Designing a nanobody against a Streptomyces lydicus glyoxalase

The target is a glyoxalase from Streptomyces lydicus, or possibly one domain of it: MTVLKTYARLWTEDLDRALPLLQQLTGAQLDLRLAFQDVELAALGNFLVIAGPAEERAKYAHASATVVVEDLDDLQTTLKAADATVTTPATAGPTGRFLYARHVDGAEIEYVEWAPELRRRLLGR

The starting nanobody, numbered sequentially along its chain: EVQLVESGGGLVQTGDSLRLSCAASGSTFDFYYSAWFRQAPGKQRELVARVRTNGKADYADFAKVRFTISRDTAKQTVYLQMSSLRPEDTAVYYCAVHLLIDDYWGQGTQVTVSS

All structures and outcomes here are computed, and none has been measured in the lab.

1. G55->R, in the nanobody's CDR2, comes out ahead of the starting design in the prediction. Glycine has no stable contact, whereas arginine forms salt bridges with the target's acidic D14, D16 and E40. The loop's other contacts shift too: the binder's R52 gives up D14 and E40, T53 moves from the target's A35 to D38, and N54 hydrogen-bonds to the D38 backbone. A positive side chain suits this patch, but the gain need not come from charge. This mutant becomes the current lead.

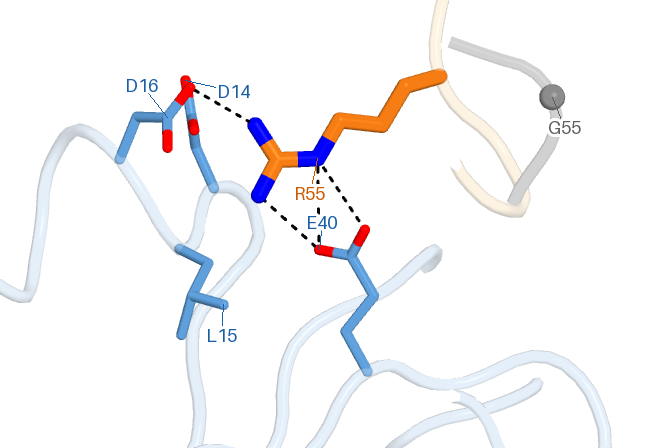
G55->R near the target's D14, D16 and E40, with the old binder laid onto the new pose, the old residue gray, the new one orange and target residues blue. The close-ups each come from a single predicted structure, whose polar contacts are dashed; the text goes by what most predictions agree on, which may be fewer bonds.

2. Y32->N, in CDR1, sends computed binding sharply down. The tyrosine lies against the target's helical L15 and strand residues R33, L34 and E40. With asparagine, the model cannot place the binder reliably, perhaps because a small polar amide cannot cover the same surface as a ring.

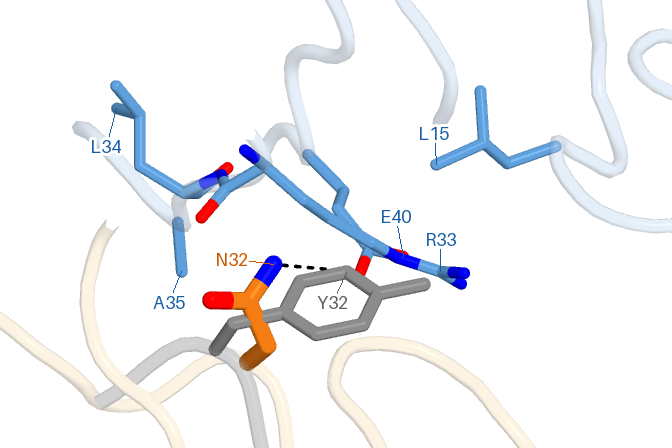
Y32->N with the target's L15, R33, L34 and E40.

3. With I101->V in CDR3, predicted affinity decreases steeply. Isoleucine nestles between the target's strand residue L32 and helical L118 and R121. Valine is only a carbon shorter, yet it yields no dependable complex, which suggests that this largely hydrophobic spot needs the extra reach.

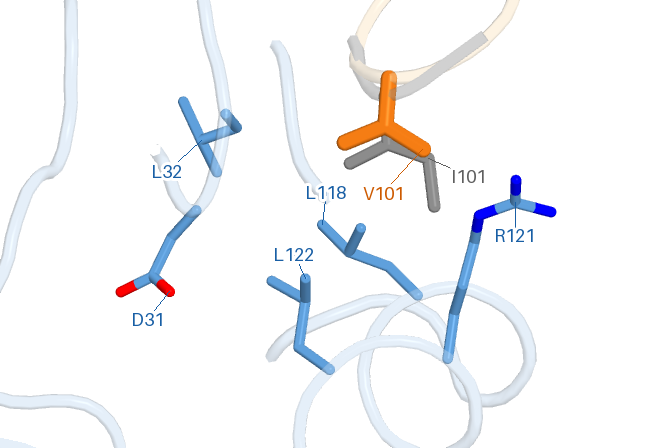
I101->V among the target's L32, L118, R121 and L122.

4. Y32->E is predicted to be deleterious. Glutamate still touches the target's R33 and L34 and adds a salt bridge to R33, but it loses L15 and brings negative charge close to E40. The binder's R52 also ends up near the like-charged R33, while T53 regains the target's A35. The new bridge apparently cannot offset the lost ring and these repulsions.

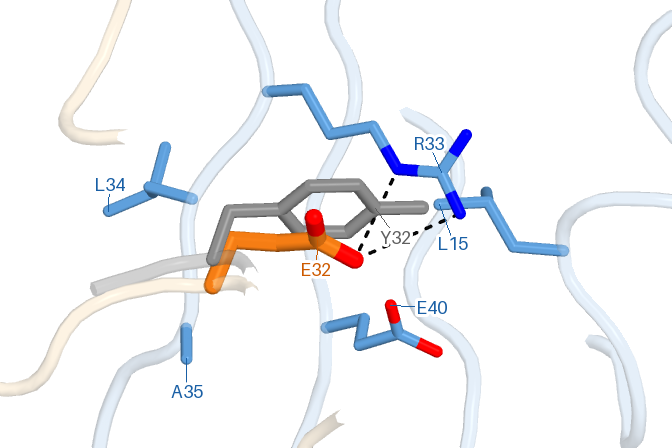
Y32->E beside the target's L15, R33, L34 and E40.

5. The predicted effect of L100->G is strongly negative. In the current lead, this CDR3 leucine rests on the target's L32, L34 and P94, and its backbone hydrogen-bonds to the backbone of R33. The mutant's binding position is unresolved. Glycine could in principle make the same bond, so the likelier problems are the missing hydrophobic side chain and a floppier loop.

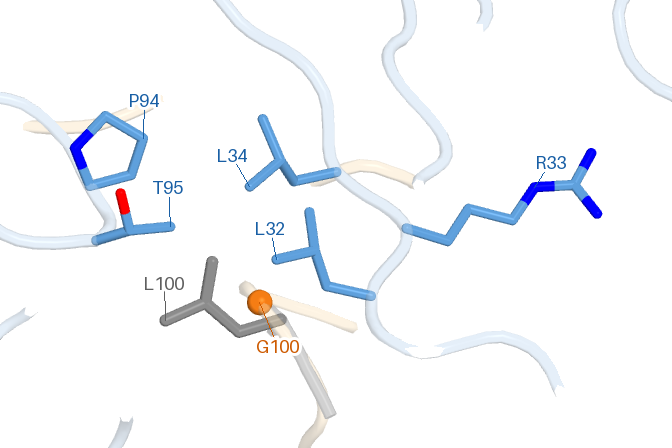
L100->G with the target's L32, R33, L34 and P94.

6. R52->K falls far behind in the prediction. This CDR2 arginine forms a salt bridge with the target's D16, and with lysine no trustworthy arrangement emerges. Since the charge is unchanged, the site may depend on arginine's reach or its flat guanidinium group, which can donate hydrogen bonds in several directions.

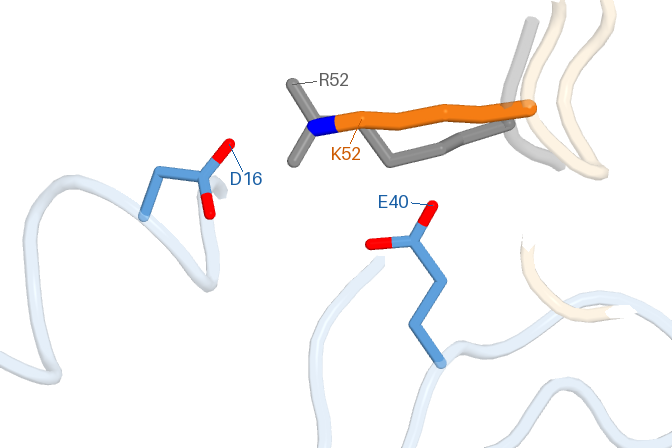
R52->K near the target's D16 and E40.

7. For R52->F, computed binding goes down by a wide margin. Phenylalanine cannot replace the salt bridge to the target's D16, and the model fails to settle on a complex. A nonpolar ring is probably a poor neighbor for these acids, and the lysine result suggests a need for arginine specifically.

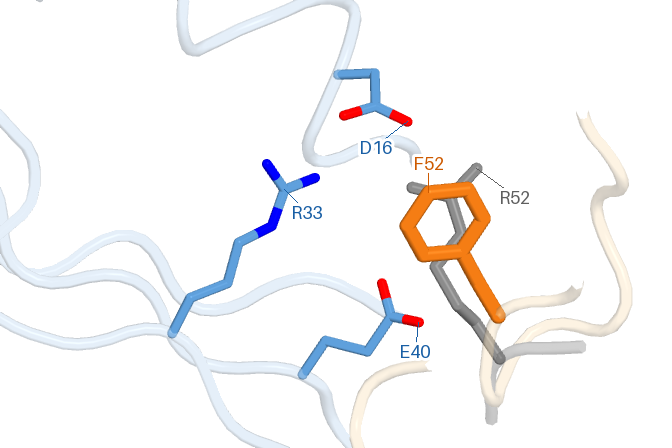
R52->F with the target's D16, R33 and E40.

8. Y32->T brings a large decrease in predicted affinity. Threonine has a hydroxyl, as tyrosine does, but it is short and branches near the backbone. It likely cannot span the target's L15, R33, L34 and E40, and the binder's placement becomes uncertain.

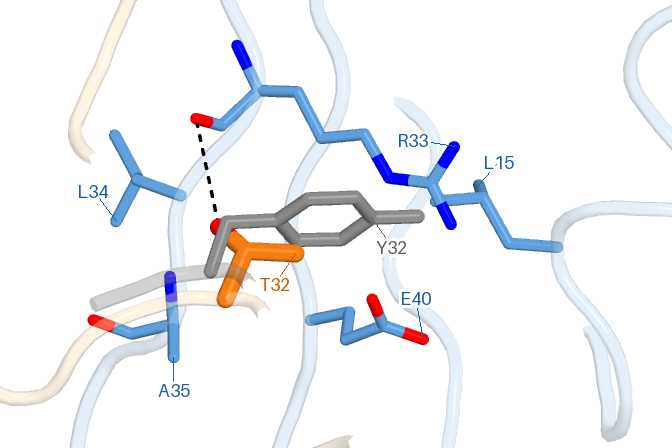
Y32->T facing the target's L15, R33, L34 and E40.

9. N54->S is predicted to be neutral. The CDR2 asparagine hydrogen-bonds to the backbone of the target's D38 and touches P53, while serine hydrogen-bonds to E40 instead. The binder's R52 takes over the E40 salt bridge from R55, and T53 lets go of D38. One polar network seems to replace another of similar worth, and the current lead keeps N54.

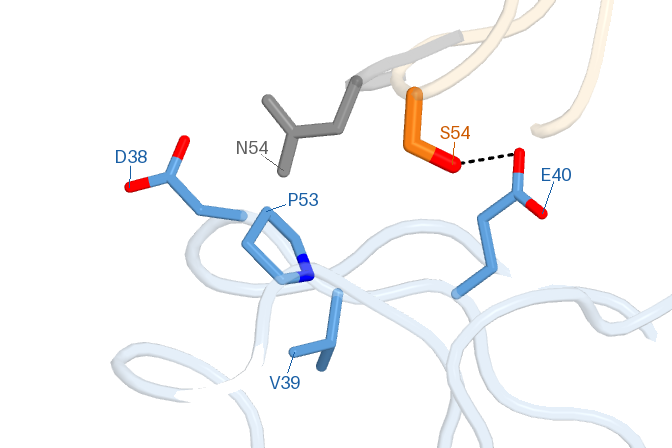
N54->S among the target's D38, V39, E40 and P53.

10. Y32->S is predicted to be highly deleterious. No convincing complex is found once the ring that lies over the target's L15, R33, L34 and E40 is gone. Serine is smaller even than threonine and presumably leaves most of that surface uncovered.

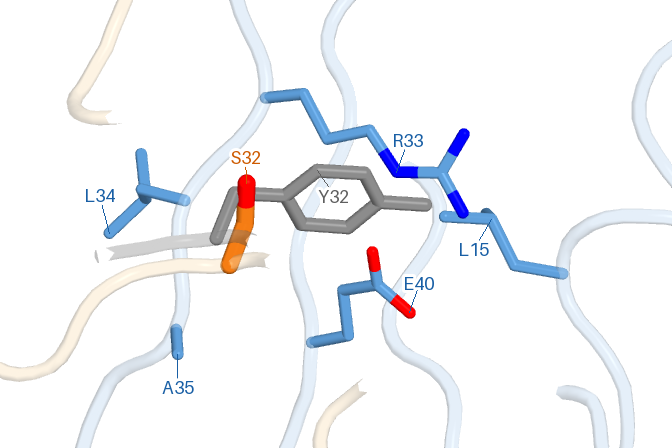
Y32->S with the target's L15, R33, L34 and E40.

11. Computed binding drops heavily with Y32->I. Isoleucine is hydrophobic, which might suit the target's L15 and L34, but it too leaves the docking in doubt. Greasiness alone appears insufficient, and a branched chain may lack the length and flat face needed to lie along R33 and E40 as well.

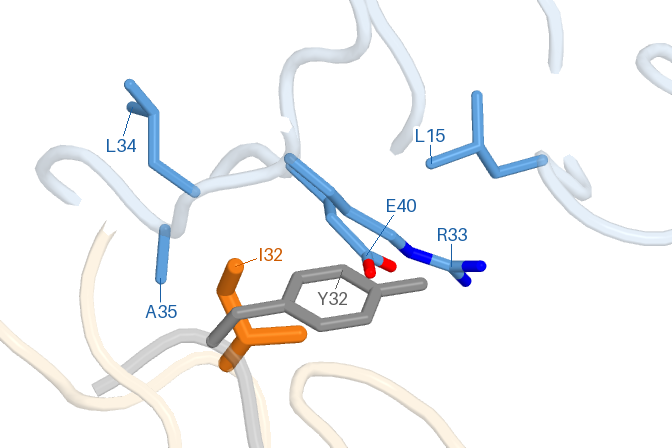
Y32->I next to the target's L15, R33, L34 and E40.

12. R55->Q leaves predicted affinity about the same. The salt bridges from this position to the target's D14, D16 and E40 vanish, and glutamine holds no lasting contact. Meanwhile the binder's R52 and N54 pick up E40, and T53 returns to A35 as the D38 contacts are lost. Those bridges thus look dispensable, perhaps because neighbors compensate, and the contacts do not fully explain the advantage over glycine. R55 stays in the current lead.

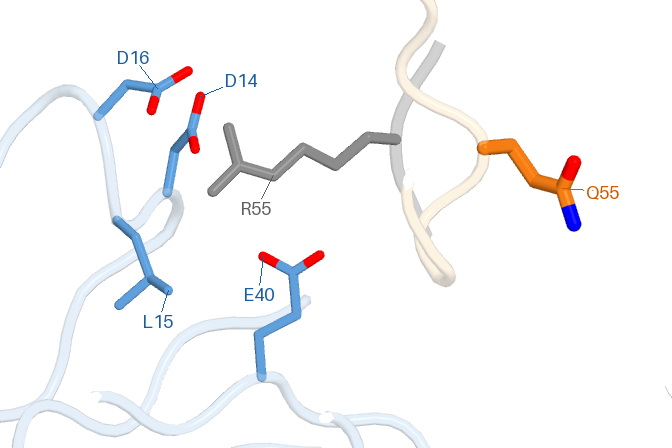
R55->Q near the target's D14, D16 and E40.

13. D102->R has a large negative predicted effect. This CDR3 aspartate forms a salt bridge with R121 on a target helix, and the mutant cannot be positioned with any certainty. Reversing the charge probably turns that attraction into repulsion.

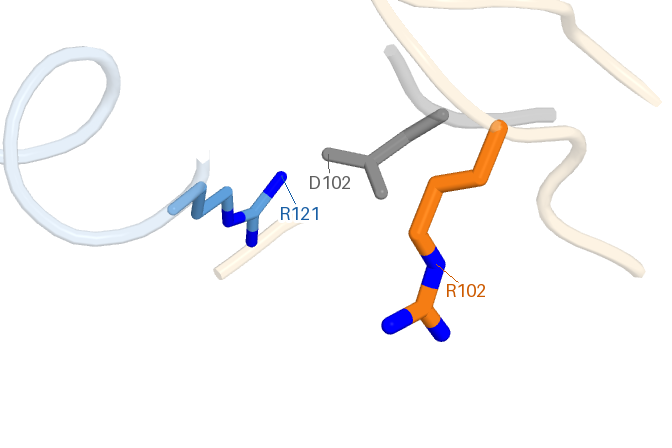
D102->R opposite the target's R121.

14. F31->V, in CDR1, comes out far behind in the prediction. The phenylalanine only grazes the target's A35, yet valine gives no reliable binding mode. Contacts do not account for so large a loss, though the ring might support the shape of its own loop.

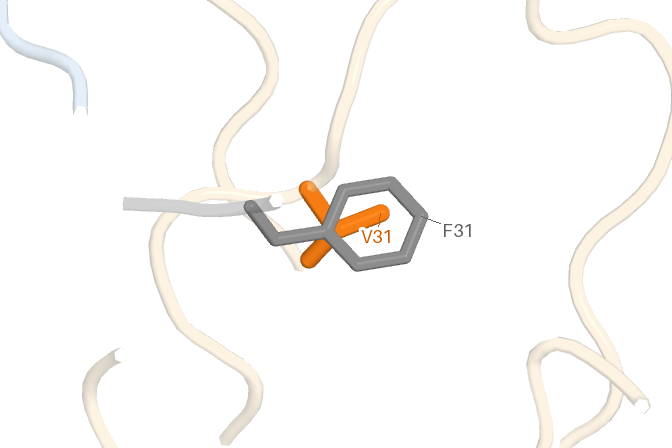
F31->V, with no target residue close enough to be drawn.

15. Predicted affinity decreases greatly with D103->W. This CDR3 aspartate has no persistent contact with the target, and with tryptophan the modelled complex is unreliable. No lost contact explains this, but a bulky ring could disturb the loop that presents the binder's L100, I101 and D102.

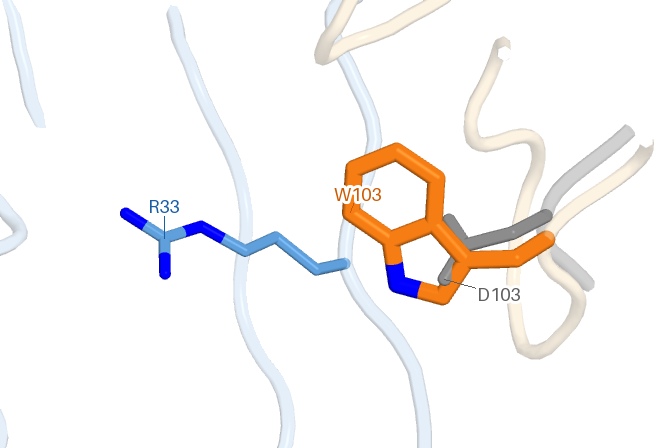
D103->W near the target's R33.

16. With F29->L in CDR1, computed binding goes down. Phenylalanine covers G93 and P94 in a target loop, whereas leucine reaches only P94. The binder's L100 also loses P94, T53 shifts from the target's D38 to A35, and N54 trades its bond to the D38 backbone for one to the side chain. A flat ring probably fits the glycine and proline surface better.

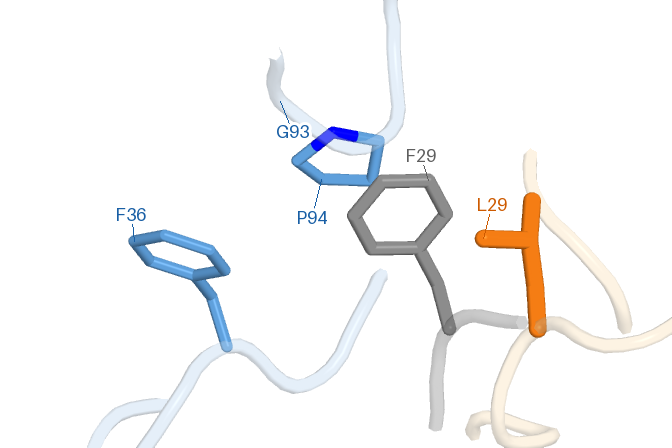
F29->L with the target's F36, G93 and P94.

17. F29->Y is predicted to be beneficial. Tyrosine keeps the ring against the target's G93 and P94, also touches F36, and hydrogen-bonds to the G93 backbone. Elsewhere, the binder's R52 regains its salt bridge to E40. The likely advantage is a hydroxyl that finds a partner while the ring's fit is preserved. The current lead now carries Y29 and R55.

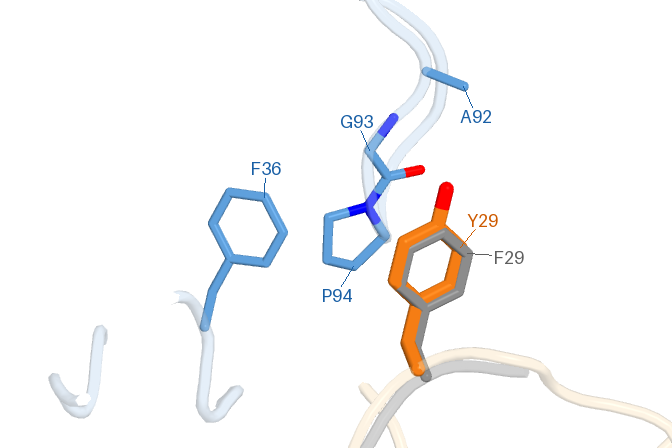
F29->Y beside the target's F36, G93 and P94.

18. Y32->F increases predicted affinity. Phenylalanine meets the same target residues as tyrosine, namely L15, R33, L34 and E40, so the contacts do not explain the gain. Possibly the ring does the useful work, and the hydroxyl is costly to bury without a hydrogen-bond partner. This swap joins the current lead.

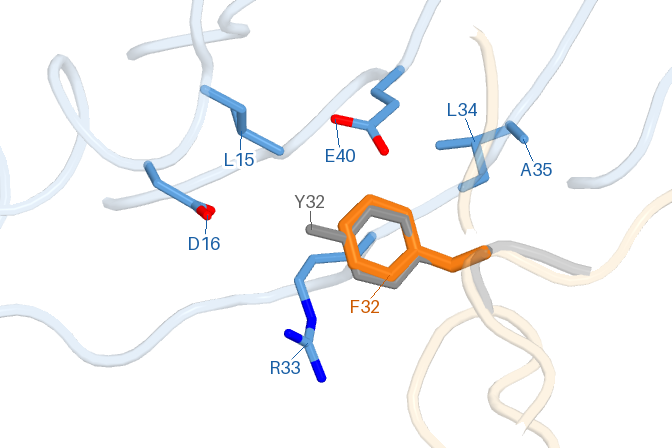
Y32->F with the target's L15, R33, L34 and E40.

The best design overall is F29->Y + Y32->F + G55->R, which has a confidently modelled interface and comes out far ahead of the start in the prediction: EVQLVESGGGLVQTGDSLRLSCAASGSTYDFFYSAWFRQAPGKQRELVARVRTNRKADYADFAKVRFTISRDTAKQTVYLQMSSLRPEDTAVYYCAVHLLIDDYWGQGTQVTVSS

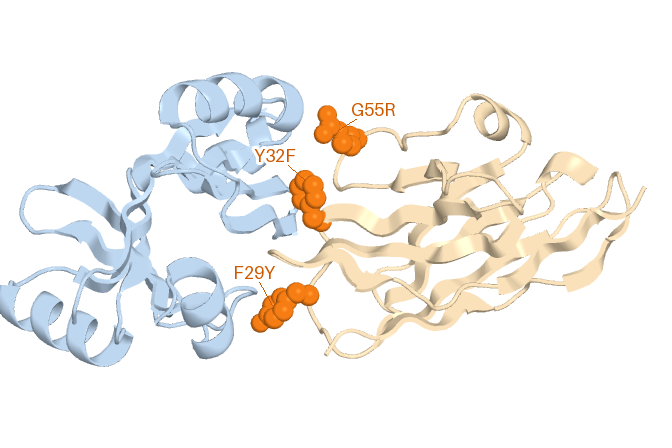
The whole final complex, with the target pale blue, the binder pale orange and the side chains that differ from the start as orange spheres.

So what does this target want from a binder? In CDR1, the predictions favor aromatic rings. Phenylalanine does best at 32, over the target's L15, R33, L34 and E40, and every nonaromatic replacement tried there falls behind. Tyrosine does best at 29, where it can both cover the target's G93 and P94 and hydrogen-bond to the G93 backbone.

In CDR3, they favor keeping the hydrophobic L100 and I101 at full size, with L100 along the target's R33 and L34 and I101 between L32 and the helix bearing L118, R121 and L122. They also favor the negative D102 opposite the target's R121. The binder's H98 hydrogen-bonds to R33 in the final model but is untested.

In CDR2, the predictions favor arginine at 52, facing the target's D16 and E40. Its neighbors are more forgiving: asparagine or serine serves at 54, and glutamine does about as well as arginine at 55. The predictions argue against shrinking the hydrophobic anchors, placing like charges together, and assuming that the binder's F31 and D103 are free to change because they make little or no contact.